The binder covers a largely helical surface of the ribonuclease VapC from Sphingomonadales, where acidic side chains lie among hydrophobic patches and accessible backbone groups.

The target sequence is: MADALLDTSVLIAFALGEAHNVDENTLLSGAAVSTVSLAELRSVLLQKNVDAEDIDATIQDFNLEVLPFGAAESQVAGNLIPVARPLGIGLGDCACIATGIVTGLPVWTADRDWVKLDVPTQIHLIR

The starting binder is: DDAELAGITDPEARREVRAALGRARRLALRFRVFRREGELTPEIIANYREQFREQLEILEENDVPYSDDTLEQRRLILG

Backbone model:
Amino acid sequence: MADALLDTSVLIAFALGEAHNVDENTLLSGAAVSTVSLAELRSVLLQKNVDAEDIDATIQDFNLEVLPFGAAESQVAGNLIPVARPLGIGLGDCACIATGIVTGLPVWTADRDWVKLDVPTQIHLIR
Amino acid sequence: DDAELAGITDPEARREVRAALGRARRLALRFRVFRREGELTPEIIANYREQFREQLEILEENDVPYSDDTLEQRRLILG
């Protein structure tokens, strides 16, 4: 079973070498990711002109448990928007948080604004 | 599973090698991206080379043969 849910910003930081205060091996060990966050990661890497094969290999190397964004997650994500949007937290971010709420997983992000949300899961920062 | 991991029985060694393979791939990805963007200075290149050699050392300490991917990454980063 996964121990943590990683948002897009964490995976971008690991893929592109952005600064952080965590041990990557430890955090990636037993980590999960939402299918929405994977789509966002793929989009960012495509914008960086990374070949699709290299993107696939990079995602595979993270060795993450992939969690689907389904009906239960969509309801929770939608309900978050009114409180999240004023903080600059968009639907994709809410999808990740909602997945954490539904699965009971603590959520990790590089976006400091997420800790301002009052949600029934823990939110941790990588930096 | 991966052929690179096939001969490793110690669970911690397997995790370390898996992590090293992943780090090597990400170093190559970053090298390509930042070279295309014109952001590789000699200091940055030296740093990437040092980090990449550290991953190769982990592979060698565990008797992991270099895959075609690893050889391509080595050619890219180390020249």

Residues below belong to the binder unless identified as the target's. The binder presents its second helix, with R25, R26, R32 and E37 forming salt bridges to target D61, E24, D54 and K48, respectively. L29 and V33 add nonpolar contact, while R30 and R36 hydrogen-bond to the target's backbone. All structures and effects described here come from computation, not from experiment. Each mutant is built on, and compared with, the running best, initially the starting binder.

A19V/R23L/R25E is expected to hurt greatly and is discarded. No reliable binding arrangement emerges. A19 and R23 only graze target N25, but R25 pairs with target D61. A glutamate there would face a like charge, a plausible cause that cannot be separated from the other substitutions.

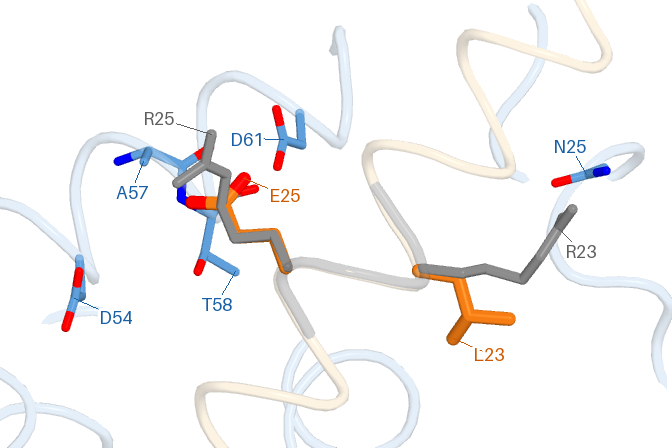
R25E and R23L are overlaid on the earlier pose near target N25, D54 and D61, with old side chains gray, new ones orange and target residues blue. The close-ups each come from a single predicted structure, whose polar contacts are dashed; the discussion ignores those that don't recur across predictions.

R30K/E37Q/I44G gives a large predicted loss, and the binder's placement becomes uncertain. Lysine may not reproduce the hydrogen bonds from R30 to the backbone of target F14 and A15, and Q37 lacks the charge that pairs with target K48. I44 makes no lasting target contact, but glycine could destabilize its helix, the third.

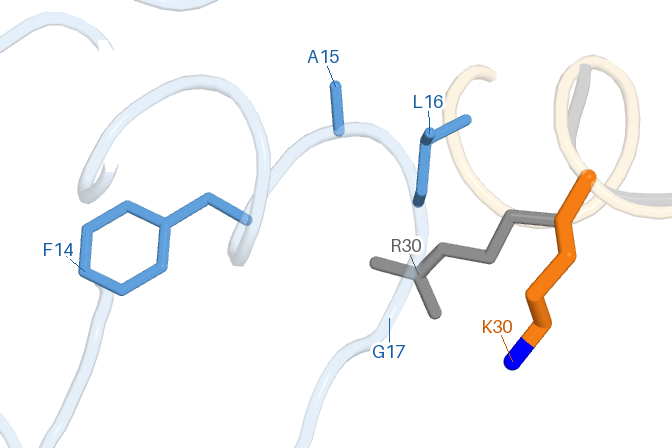
R30K is shown beside target F14, A15, L16 and G17.

A19F/R30Q is expected to help and becomes the running best. Where alanine hardly reaches target N25, the phenylalanine ring rests against target N25 and S29. Glutamine, whose amide can donate hydrogen bonds, keeps those to the backbone of target F14 and A15 and adds packing against that alanine. Elsewhere, R23 gains a salt bridge to target E24, while R36 loses its backbone hydrogen bond. Either substitution, or both, could supply the gain.

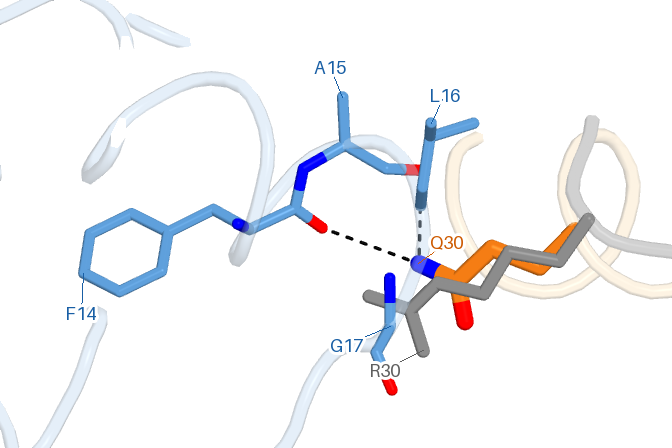
R30Q appears against the target segment from F14 to G17.

With R23N/R25W, the predicted loss is large. N23 hydrogen-bonds to target N25, and W25 spreads over target D54, A57, T58 and D61, but the salt bridges from these positions to target E24 and D61 disappear. R26 also comes away from target T58 and F62. On this acidic surface, broader contact apparently does not compensate for lost charge pairing.

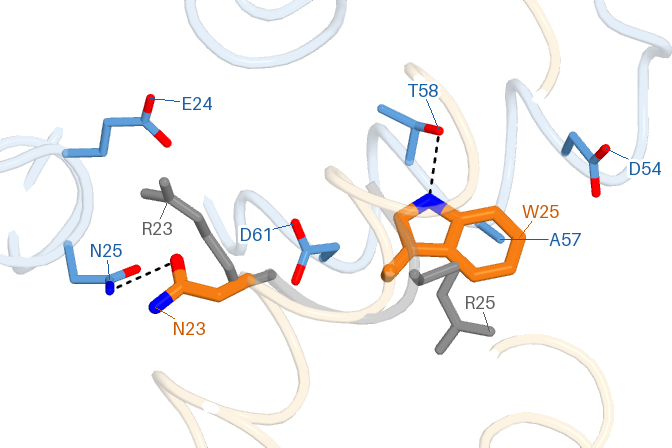
R25W and R23N are drawn with target E24, N25, D54, A57, T58 and D61.

R25N/L29H/Q30A is expected to hurt severely, leaving no dependable model of the complex. Asparagine cannot form the salt bridge to target D61, histidine puts a polar ring where leucine meets target V50, and alanine has no side-chain donor for the target backbone. Any of these could contribute.

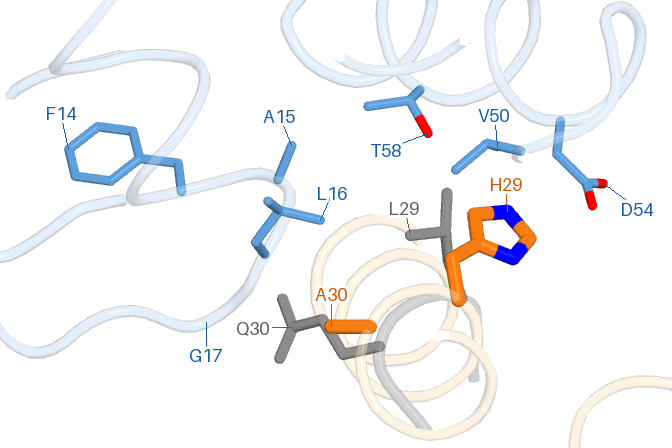
Q30A and L29H are shown with target F14 through G17, V50, D54 and T58.

R15K/F19N/R23A leaves the prediction essentially unchanged and is not kept. K15, like arginine, only brushes target S29. N19 retains contact with target N25 but not S29, and A23 gives up the salt bridge to target E24. R36 regains its hydrogen bond to the backbone of target K48, so either this offsets the losses or these positions are tolerant.

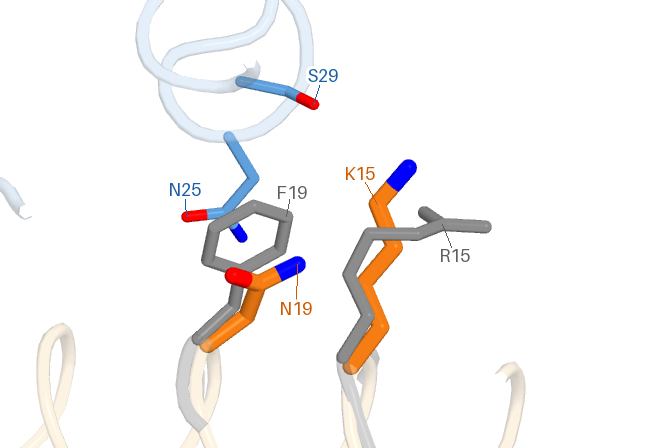
F19N and R15K appear near target N25 and S29.

R18H/R23K/L29I brings a predicted gain and is carried forward. R18 has no stable partner on the target, whereas histidine lies against target D61 and hydrogen-bonds to its backbone. K23 preserves the salt bridge to target E24, and the branched I29 touches target D54 as well as V50. F19 also reaches target L28. The new contacts plausibly explain the gain, although no single substitution can be credited.

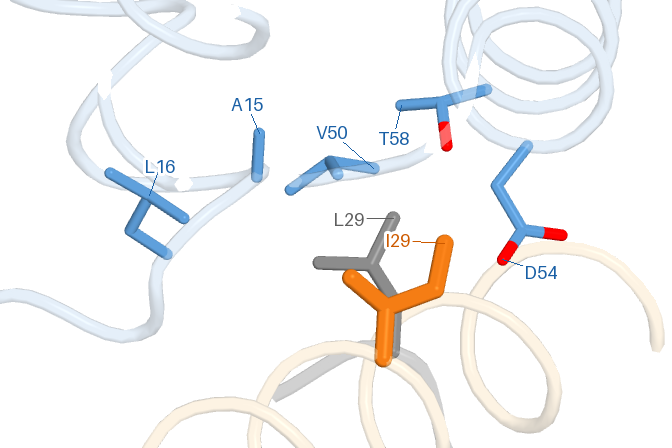
L29I is shown among target A15, L16, V50, D54 and T58.

D1P/R26V/R36K is expected to hurt. R26 does several jobs, pairing with target E24, hydrogen-bonding to the backbone of target F14, and lying along target T58 and F62. The short valine merely contacts target A15. K36 shifts a backbone hydrogen bond from target K48 to N49, and position 1 stays off the interface, so R26V is the likeliest cause.

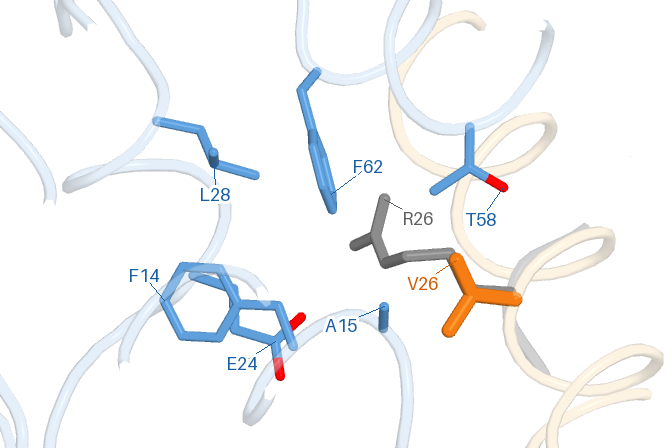
R26V is drawn with target F14, A15, E24, L28, T58 and F62.

P65E is predicted to be neutral and is not retained. Neither side chain at this loop position makes sustained contact with the target.

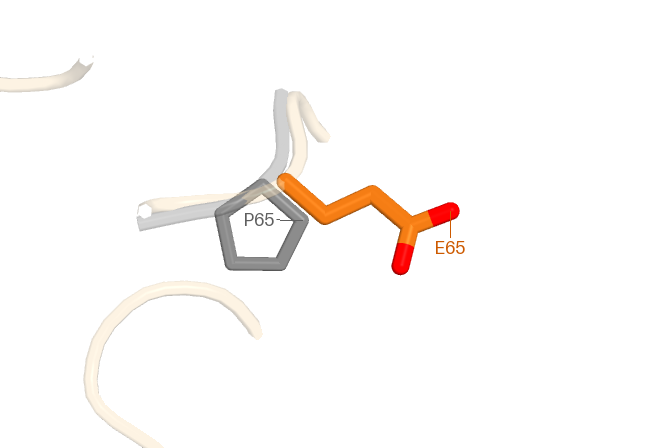
P65E is shown with no target residue close enough to draw.

For Q30Y/V33E/R36E, a large loss is predicted, and the binder finds no convincing placement. Tyrosine replaces the amide that bonds to target F14 and A15 with a bulky ring. V33E puts a charge near target V50, and R36E removes a donor to the backbone of target K48. The added negative charge may also suit this acidic surface poorly.

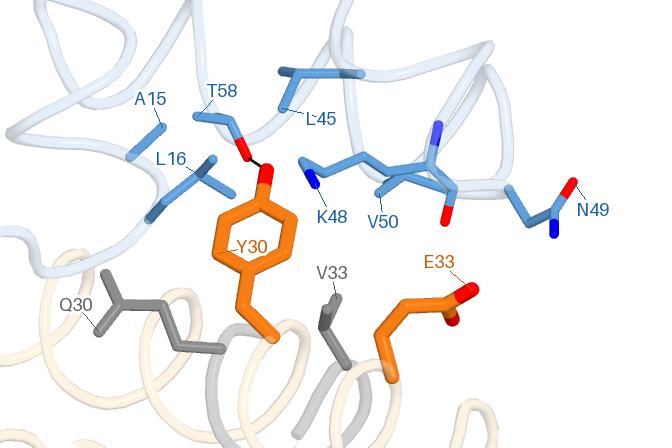
Q30Y and V33E appear with target residues including A15, L16, K48 and V50.

F19W/K23R is expected to make little difference, so the running best stands. Tryptophan keeps the contacts with target N25, L28 and S29 and extends to target F62, while arginine maintains the salt bridge to target E24. The larger ring covers more surface without evident benefit.

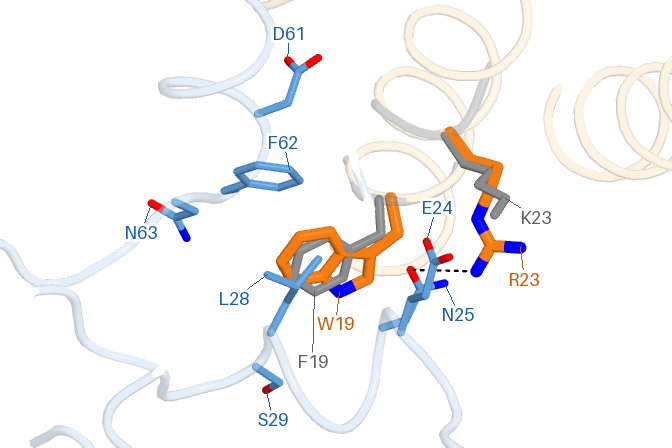
F19W and K23R are shown near target E24, N25, L28, S29 and F62.

R26Y produces a large predicted loss, with no trustworthy bound arrangement. This single substitution isolates position 26. Tyrosine cannot form the salt bridge to target E24, and its rigid ring may not fit where arginine reaches the backbone of target F14. Together with the valine mutant, this suggests a need for a long, flexible, positive side chain.

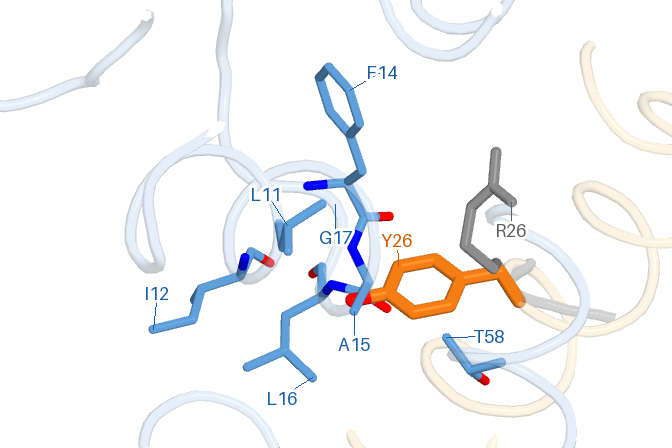
R26Y is overlaid on the earlier pose beside target L11, I12, F14 through G17 and T58.

R15K has no appreciable predicted effect and is set aside. The hydrogen bond from arginine to target S29 gives way to a glancing contact, suggesting that this bond matters little.

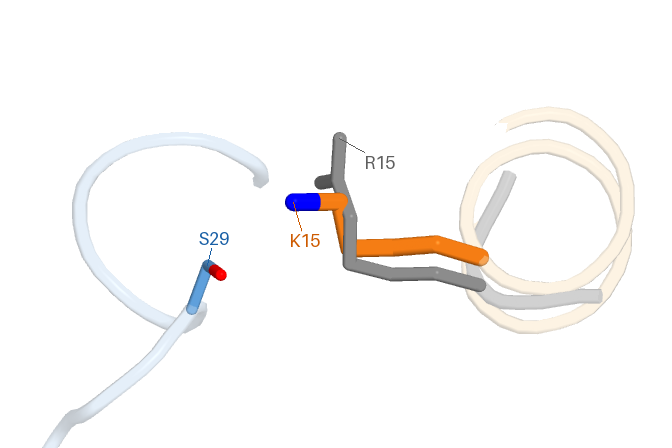
R15K is drawn next to target S29.

Y48K is expected to help and joins the running best. Tyrosine at this third-helix position has no persistent target contact, and lysine only skims target G17, while R36 picks up packing against target N49. These small changes do not readily explain the gain, though added positive charge may complement the acidic target.

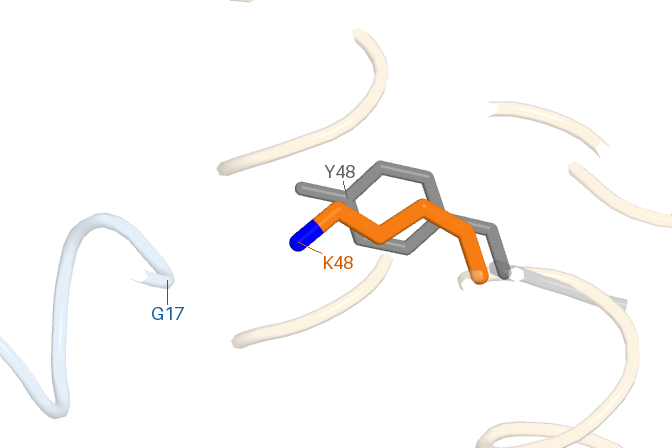
The binder's Y48K is shown near target G17.

D2H/E12A/R15K yields neither a predicted gain nor a loss and is not adopted. Positions 2 and 12 lack stable target contacts before and after. This time K15 hydrogen-bonds to target S29, which arginine only brushes in the running best, again implying that the bond adds little.

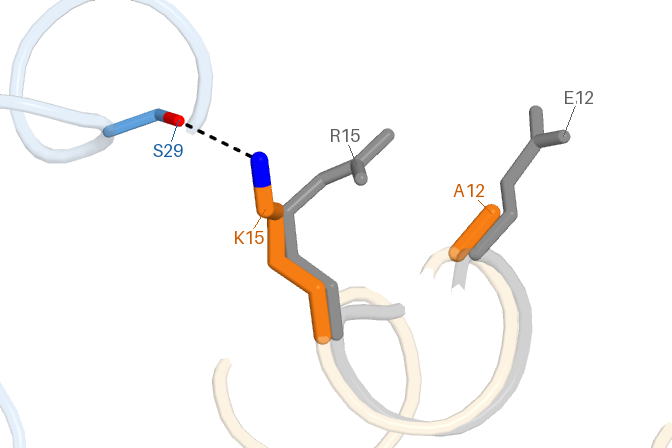
R15K and E12A appear with target S29.

G22R/K23R/R36S is expected to hurt substantially. R22 presses against target D61, which glycine hardly touches, and H18 loses its hold on that residue, perhaps through crowding. R23 fails to keep the salt bridge to target E24, and the short S36 loses the hydrogen bond to target K48 and the packing against target N49. Contacts thus suffer at both ends of the interface.

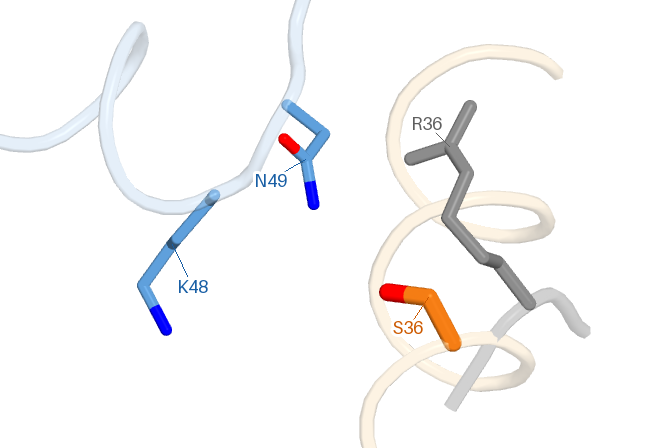
R36S is shown beside target K48 and N49.

Q30I results in a predicted loss. Isoleucine still touches target L16, but its hydrocarbon side chain cannot hydrogen-bond to the backbone of target F14 and A15. I29 and R36 lose contacts too. The site appears to prefer a donor of suitable shape, consistent with the losses in the mutants carrying lysine, alanine or tyrosine here.

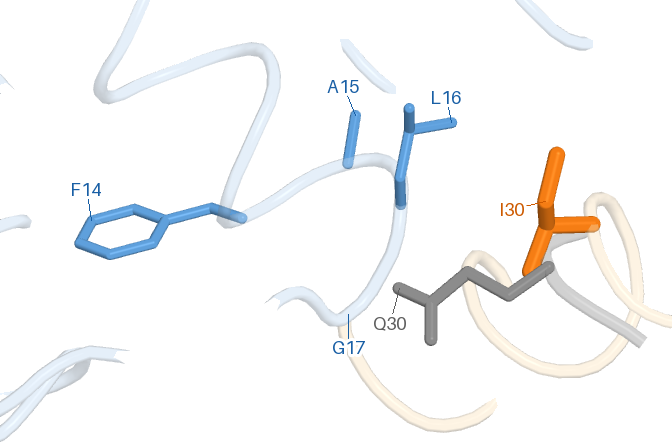
Q30I is drawn against target F14, A15, L16 and G17.

The best design overall carries R18H/A19F/R23K/L29I/R30Q/Y48K, a large predicted gain over the start, with a confidently modelled interface.

Its sequence is: DDAELAGITDPEARREVHFALGKARRLAIQFRVFRREGELTPEIIANKREQFREQLEILEENDVPYSDDTLEQRRLILG

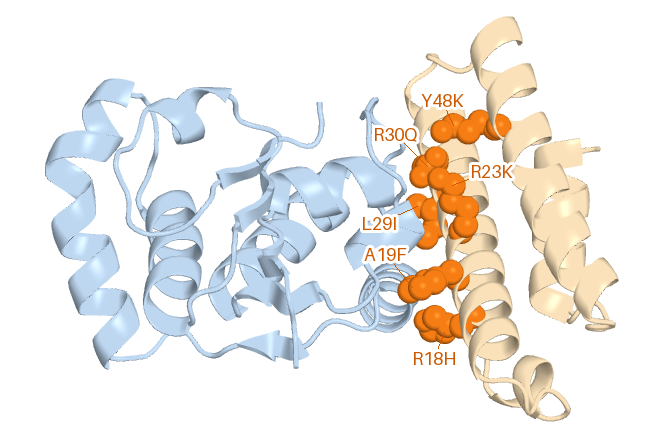
The final complex shows the target in pale blue and the binder in pale orange, with side chains that differ from the start as orange spheres.

The predictions favor a helix that meets this target's acidic residues with positive side chains and its accessible backbone with hydrogen-bond donors. The clearest preferences are arginine at 26, spanning target E24, F14, T58 and F62, and glutamine at 30, bonding to target F14 and A15. Combined substitutions also support arginine at 25 for target D61 and at 36 for the backbone of target K48. R32 and E37 supply further salt bridges, although neither is tested alone.

Around these, the favored design places histidine at 18, an aromatic ring at 19, a branched hydrophobic residue at 29 and lysine at 48, while positions 15 and 23 appear more forgiving. The predictions argue against hydrophobic or aromatic replacements at 26 and 30 and, less directly, against removing the positive charge at 25, adding bulk at 22 or placing acids at 33 and 36.